Biochemist: The starting design is a 65-residue minibinder against a DUF4296 domain-containing protein from Gammaproteobacteria.

The target is: MNLVTLKRSICLVLLTVFMTGPVSAEPPLTPEAYVTIDLSAQAVTVEGIYQRLVRLQENPYDDEDQLRVGQMVQDEVGLIFEEYGVTKTEFLKYGAAHESEINQWLQENPSTASEYDALEQRRTALSNQIRAIKE

The binder starts as: MPLEYTEEERIVHRIIQFLLAFIVDPKIKDEKKKERAKKILLEIYEKYPQFEDDFMPFLYENVIQ

Co-folded model of the target and the binder:
């Protein structure tokens, strides 16, 4: 895809999202609530990668079992959004609209910000181990 | 999270969030436009692979189908 085609496609999608209007009732999202939900969803996803690794070590050829882990992760992420009363659409729009406020909150809360770093380090280590099994 | 984005990267990161918001919105029934949005998102990840991990919770359900 060339640059002109990409820009045209992005404009069409953004216009459609904008024209659907506001999707959330205020106020369940704040920078703190956003980060809490995000870290919970990221942690579930990383734990799912760990479960995939464990199951690959037991049986590297059971593709159906790997898909089952993926579905379990999707279900658990869905429950997090349900528990907070926030749709995935509302969450993503808030993140896009409030990036500065979220970053400021993380600067003021460095122990919470370091949880993202810990999750990224764990994800990288797990991905390397999975790759080593599949050679 | 000490990731320093350029202005271009910040704009792209925001665009990804709007694309995913469109794709996952159950009120939008236009599956043809959603499939087009998914193709655009995959092309963005080819140019900006550094963003894939940020939206990992949404990849299993909505992009890799």
């Amino acid at each position: 895809m060339n640059l002109v085609t990409l820009k045209r496609s992005i404009c069409l999608v953004l216009l459609t999202v904008f024209m659907t209007g506001p999707v959330s009732a205020e106020p369940p999202l704040t920078p703190e609530a956003y980060v809490t939900i995000d870290l919970s969803a990221q942690a579930v996803t990383v734990e799912g990668i760990y479960q995939r690794l464990v199951r690959l070590q037991e049986n590297p050829y059971d593709d159906e079992d790997q898909l089952r882990v993926g579905q379990m992760v999707q279900d658990e992420v869905g429950l997090i959004f349900e528990e907070y009363g926030v749709t995935k659409t509302e969450f993503l729009k808030y993140g896009a609209a409030h990036e500065s406020e979220i970053n400021q909150w993380l600067q003021e809360n460095p122990s919470t910000a370091s949880e993202y770093d810990a999750l990224e380090q764990r994800r990288t280590a797990l991905s390397n181990q999975i790759r080593a099994i599949k050679e | 999270m000490p990731l320093e984005y350029t202005e271009e990267e910040r704009i792209v990161h925001r665009i990804i969030q709007f694309l995913l918001a469109f794709i996952v919105d159950p009120k939008i029934k236009d599956e043809k436009k959603k499939e087009r949005a998914k193709k655009i998102l995959l092309e963005i990840y080819e140019k900006y692979p550094q963003f894939e991990d940020d939206f990992m919770p949404f990849l299993y359900e909505n992009v890799i189908q």

How does it sit?

Structural biologist: All structures and outcomes here are computed predictions, unchecked by experiment. The binder's first helix lies along target L92, A96 and E99. On its third helix, P57 rests against target A41, Q42 and V77, and F58 sits among target F81, K88, F91 and L92. Each candidate is compared with the parent sequence, the best design so far.

Biochemist: Does predicted binding rise after D25T?

Structural biologist: No, it falls. Binder D25, in the loop after the first helix, touches target T89 and makes a backbone hydrogen bond with it. The threonine candidate cannot be placed reliably, so the cause is unclear.

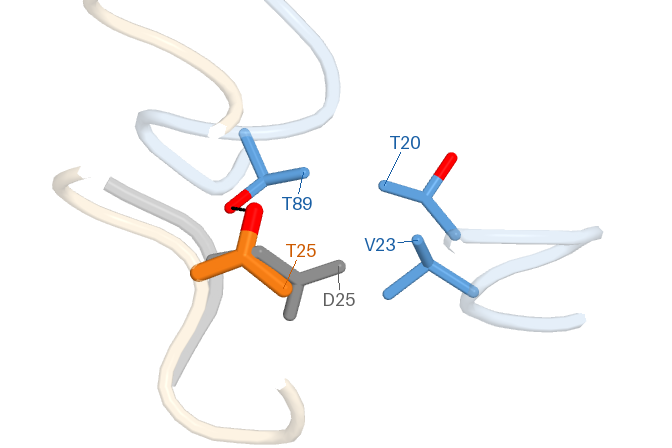
D25T near target T20, V23 and T89, with the old side chain gray, the new one orange and target residues blue. The close-ups each come from a single predicted structure, whose polar contacts are dashed; only those that persist from model to model count as bonds in the text.

Biochemist: With P57Q, would the binder be expected to hold more firmly?

Structural biologist: No, far less firmly in the prediction. No dependable pose emerges. A longer, polar glutamine may fit poorly where the compact proline ring meets target A41 and V77.

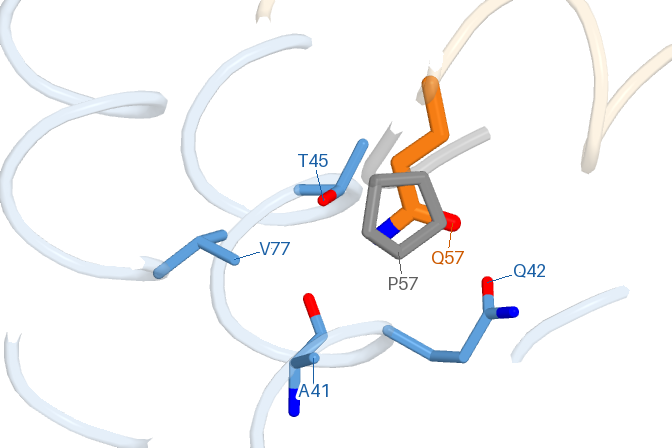
P57Q laid onto the earlier pose, with target A41, Q42, T45 and V77.

Biochemist: I only have budget for substitutions predicted to improve binding. Does E4N qualify?

Structural biologist: It qualifies; predicted binding goes up sharply, and E4N is carried forward. Neither residue at this loop position keeps a target contact, though binder R10 gains a salt bridge with target E99. Removing a negative charge may help near an acidic surface, but the contacts hardly explain so large a gain.

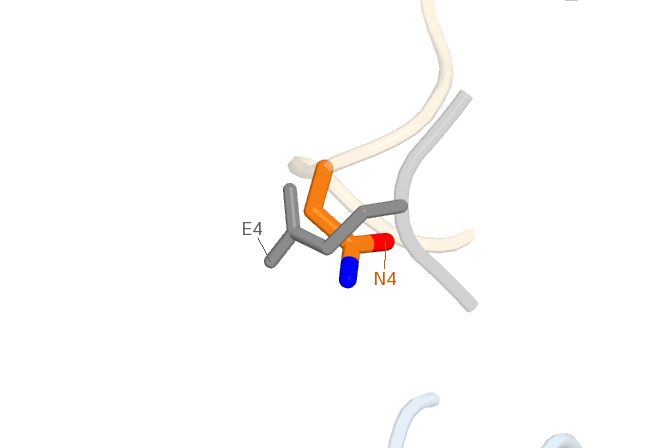
E4N, with the old binder laid onto the new pose and no target residue close enough to draw.

Biochemist: What consequence does D54Y have?

Structural biologist: Computed binding becomes much stronger, and D54Y joins the parent sequence. This third-helix aspartate pairs with target R123 but sits near the like charge of target E120. Tyrosine lies against target Q42 and R123, with a backbone hydrogen bond to Q42. Less repulsion and broader packing plausibly outweigh losing the salt bridge and some contacts elsewhere.

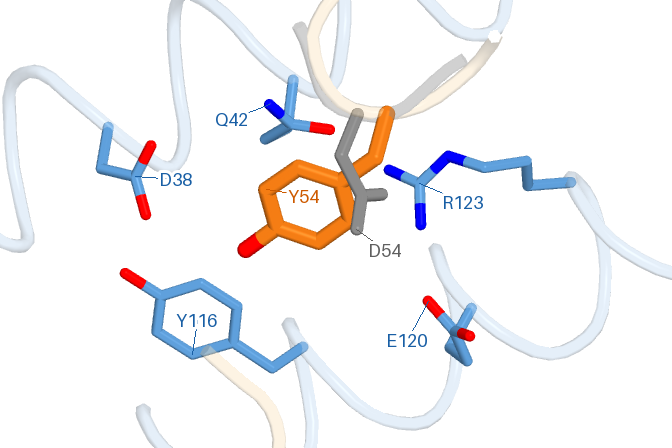
D54Y with target Q42, E120 and R123.

Biochemist: Do P57I and F58Y together impair binding?

Structural biologist: Yes, predicted binding is impaired. Isoleucine still meets target T45 and V77, but trades V73 for A41 and loses a backbone hydrogen bond to target K88. Tyrosine keeps its aromatic neighbours and hydrogen-bonds to target D38, while binder D53 loses its salt bridge with target R52. Either substitution could be responsible.

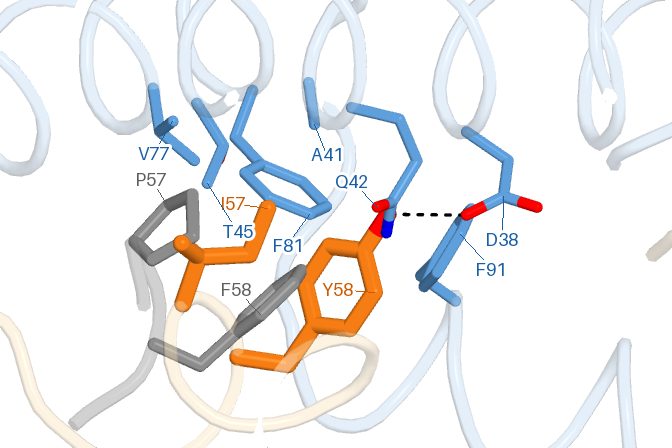
P57I and F58Y with target D38, T45, V77, F81 and F91.

Biochemist: Does computed binding rise after R14L with A21G?

Structural biologist: No, it falls. On the first helix, leucine gives up the salt bridge from R14 to target E99, and glycine only grazes target L92, where alanine rests. Glycine also tends to loosen helices, so both may contribute.

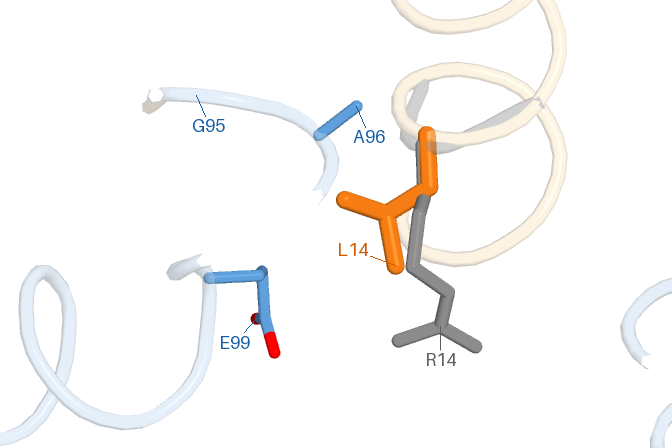
R14L with target G95, A96 and E99, overlaid on the new pose.

Biochemist: Would E61K give a firmer predicted hold?

Structural biologist: No, about as firm as before, so the parent sequence stays. The loop glutamate only brushes target Q71, and lysine finds no lasting partner. Binder M56 gains a backbone hydrogen bond to target Q74, without evident benefit.

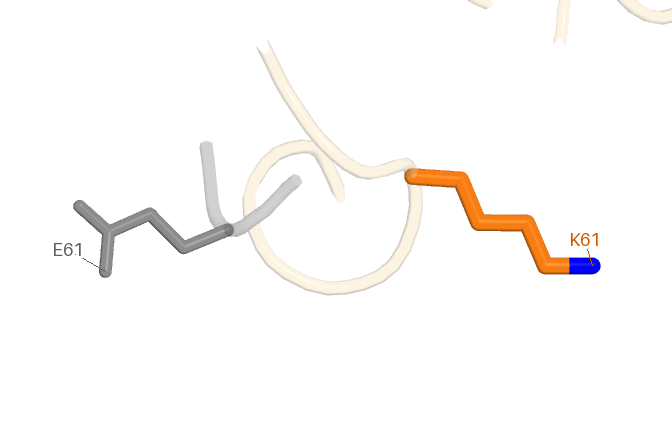
E61K overlaid on the new pose, with no target residue close enough to draw.

Biochemist: Does P2E with P57K earn a place in my budget?

Structural biologist: It doesn't; predicted binding drops steeply, with no reliable pose. In the parent sequence, P2 lies on target Y116 and E120, and P57 on target T45, V73 and V77. Glutamate might repel E120, and lysine would bring charge into a largely nonpolar patch, but their effects cannot be separated.

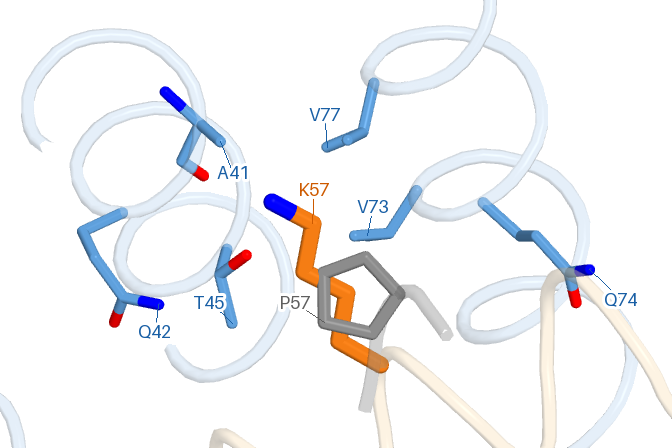
P57K laid onto the earlier pose, with target T45, V73 and V77.

Biochemist: What does D53F do to binding?

Structural biologist: Modelled binding becomes much weaker. Binder D53, on the third helix, makes a salt bridge with target R52 and a hydrogen bond to target S127. Phenylalanine still touches target I49 and R123 but makes neither polar link, suggesting that bulk cannot replace them.

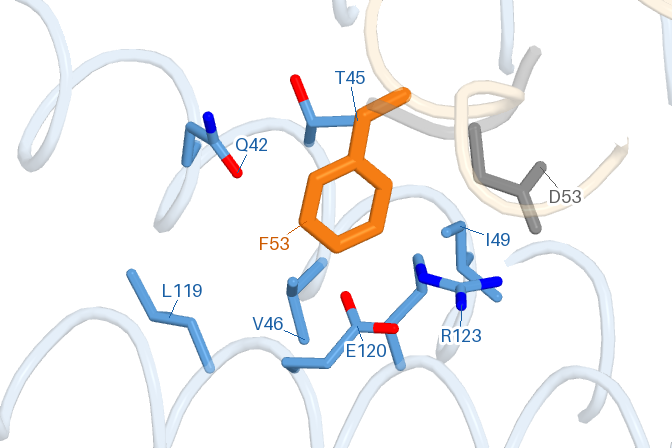
D53F with target Q42, I49 and R123, overlaid on the new pose.

Biochemist: Does R14K with I64W impair binding?

Structural biologist: No; predicted binding is left about intact. Lysine preserves the salt bridge with target E99. Near the binder's end, I64 touches target L67 while tryptophan has no steady partner, so that contact seems dispensable.

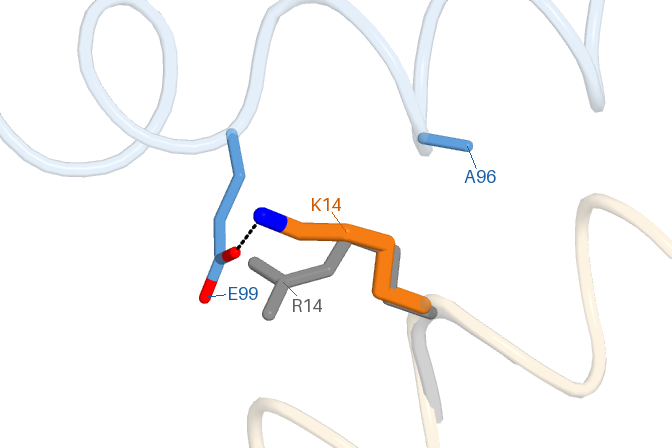
R14K with target A96 and E99.

Biochemist: Does modelled binding rise after Y60L?

Structural biologist: No, it stays flat. The loop tyrosine leans on target Q74, whereas leucine settles on nothing, and binder P2 loses contact with target E120. Neither contact appears decisive here.

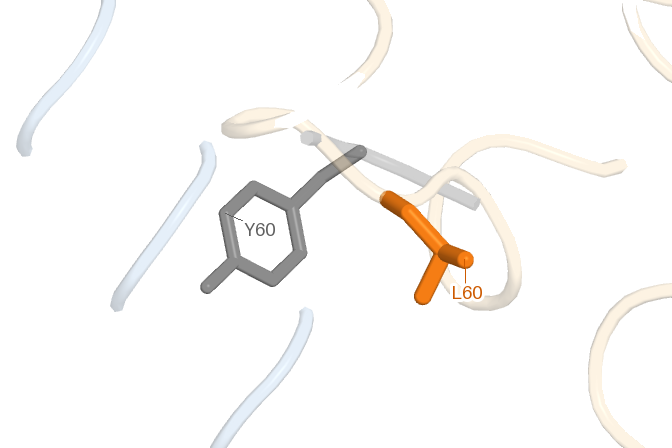
Y60L overlaid on the new pose, with no target residue close enough to draw.

Biochemist: With R14K alone, would the binder be expected to hold more firmly?

Structural biologist: No, about as firmly in the prediction, so arginine stays. Both residues touch target A96 and pair with target E99, suggesting that either positive side chain serves.

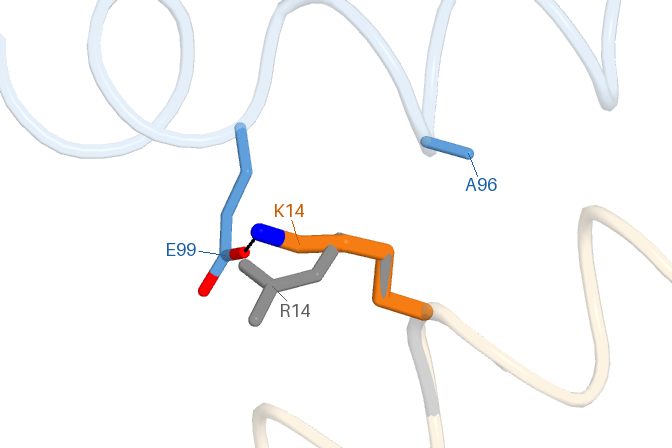
R14K with target A96 and E99, overlaid on the new pose.

Biochemist: Does D25L with I64E qualify for my budget?

Structural biologist: It doesn't; computed binding goes far down, and the pose is uncertain. The parent sequence has D25 against target T89 and I64 against target L67. Together with D25T, this hints that aspartate suits the loop, though a charge beside the nonpolar L67 could also cost.

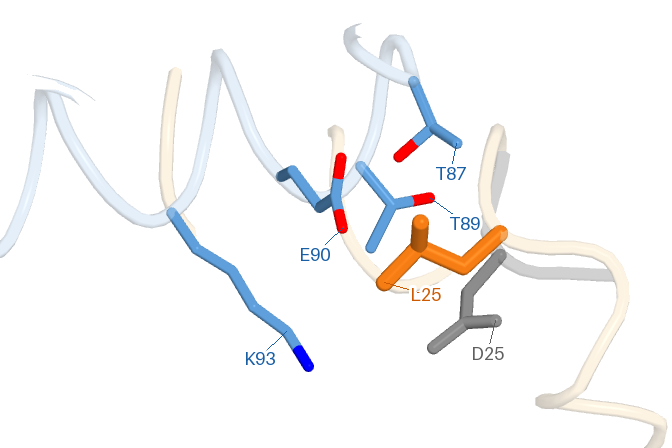
D25L laid onto the earlier pose, with target T87, T89, E90 and K93.

Biochemist: What consequence do P2R and Y5T have together?

Structural biologist: Predicted binding becomes much weaker. Arginine loses proline's contact with target Y116 and only skims target E120, while threonine loses tyrosine's hydrogen bond and packing with E120. Binder M1 and L3 lose contacts too, so the opening loop seems to shift as a whole.

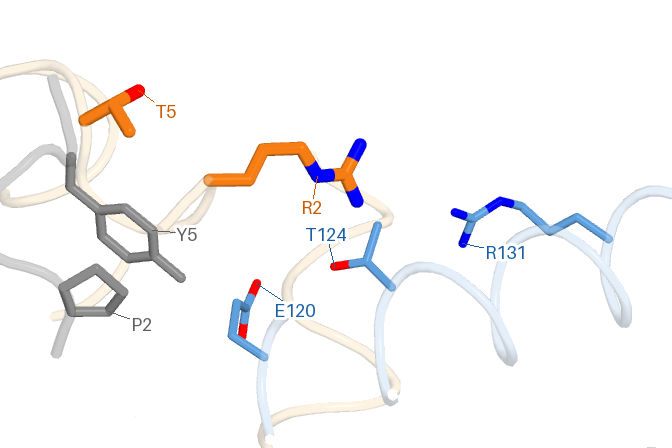
P2R and Y5T with target E120, T124 and R131, overlaid on the new pose.

Biochemist: Does L3P with F58I impair binding?

Structural biologist: Yes, predicted binding is severely impaired. Binder L3 lies against target N103, L106 and Q107; proline meets target Y116 instead. Isoleucine at 58 retains target L92 but loses F81, K88 and F91. It probably cannot fill the ring's space, although the loop change may share the blame.

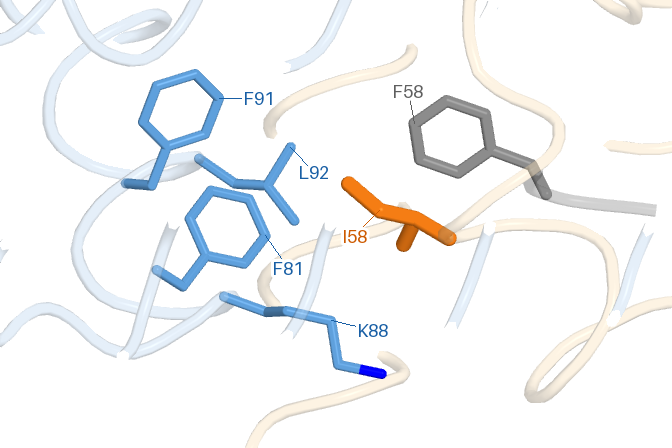
F58I with target F81, K88, F91 and L92.

Biochemist: Does predicted binding rise after F58Y alone?

Structural biologist: No, it stays flat, and phenylalanine remains. Tyrosine keeps the contacts with target F81, K88, F91 and L92, so the site seems to accept either ring. That points to P57I, alone or in combination, as the trouble in the earlier pair.

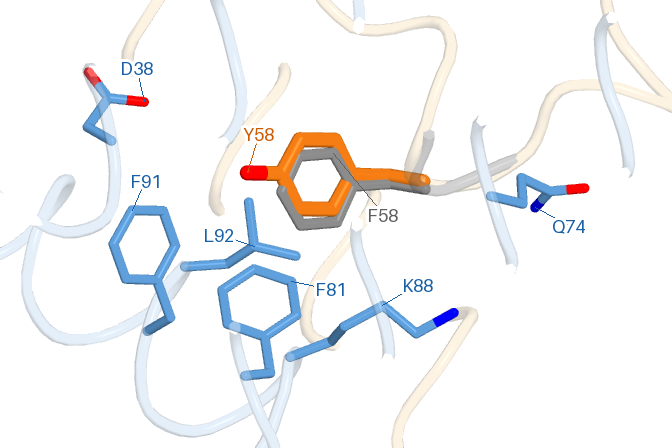
F58Y with target F81, K88, F91 and L92.

Biochemist: Would Y45L with E61K give a firmer computed hold?

Structural biologist: Yes, a firmer one, and both enter the parent sequence. Binder K61 now touches and hydrogen-bonds to target Q71, and binder Q17 regains a hydrogen bond to the backbone of target A96. Position 45, on the second helix, has no steady target contact either way. Since E61K alone is neutral, Y45L presumably acts indirectly, by itself or with the lysine.

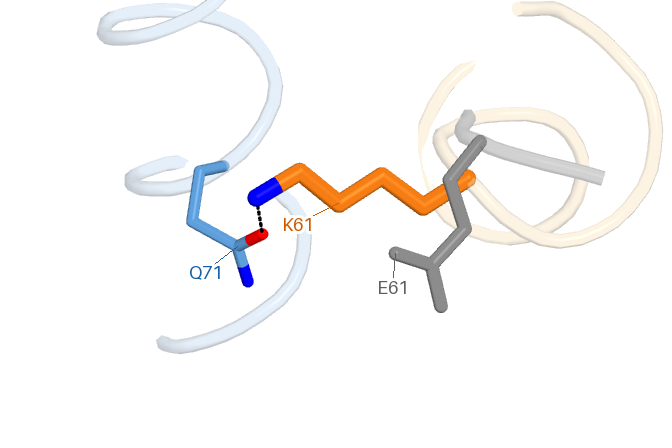
E61K with target Q71, overlaid on the new pose.

Biochemist: Is L3H with K61Y worth my budget?

Structural biologist: It isn't; predicted binding goes down. Tyrosine touches target Q71, Q74 and D75, hydrogen-bonding to D75. Histidine, however, leaves leucine's site at target N103, L106 and Q107 for A113, and binder P2 and Y5 lose contacts. Disturbing that loop may outweigh anything tyrosine adds.

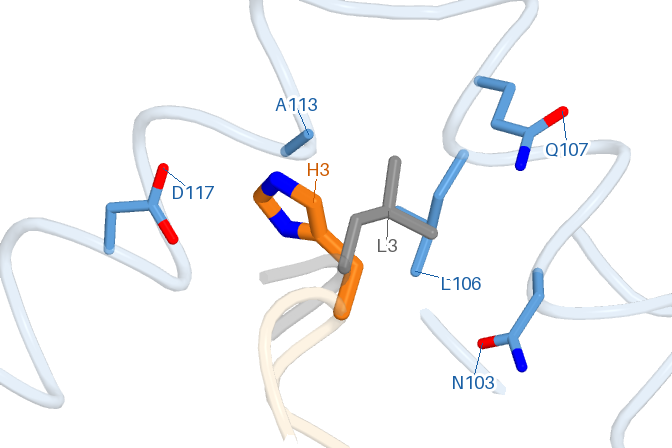
L3H with target N103, L106, Q107 and A113.

Biochemist: Does V12D with I44Y impair binding?

Structural biologist: Yes, modelled binding is greatly impaired. These positions, on the first and second helices, have no steady target contact before or after. Yet binder D53 loses its salt bridge with target R52, and binder M56 leaves target I49. Added charge or bulk may upset the binder's own packing, though the contacts cannot establish that.

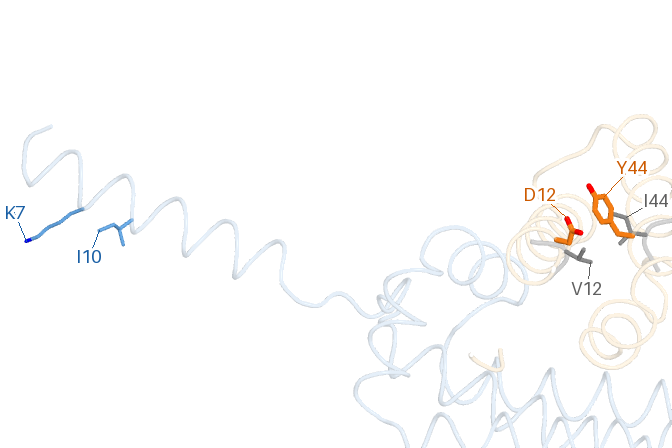
V12D and I44Y with target K7 and I10.

Biochemist: Which design is best overall?

Structural biologist: The one carrying E4N, Y45L, D54Y and E61K. It is predicted to bind far better than the start, with a confidently modelled interface.

Its sequence is: MPLNYTEEERIVHRIIQFLLAFIVDPKIKDEKKKERAKKILLEILEKYPQFEDYFMPFLYKNVIQ

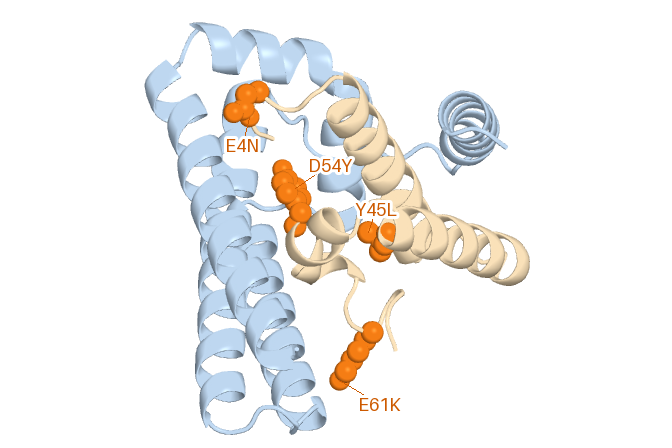
The final complex, with the target pale blue, the binder pale orange and side chains that differ from the start as orange spheres.

Biochemist: So what does this target want from a binder?

Structural biologist: On the binder's third helix, the predictions favor aspartate at 53 for target R52 and S127, tyrosine at 54 against target Q42 and R123, compact proline at 57 against target T45, V73 and V77, and an aromatic ring at 58 beside target F81 and F91.

Elsewhere, with more doubt because many substitutions come in pairs, they favor a positive residue at 14 for target E99, aspartate at 25 near target T89 and K93, and lysine at 61 for target Q71 when leucine occupies 45. They also favor keeping binder P2, L3 and Y5 against the target surface around L106, Y116 and E120, with neutral asparagine rather than glutamate at 4.

They argue against an acid at binder position 54 near target E120, long polar side chains at 57, trading the polar links at 53 for bulk, and assuming that positions without target contacts are free to change.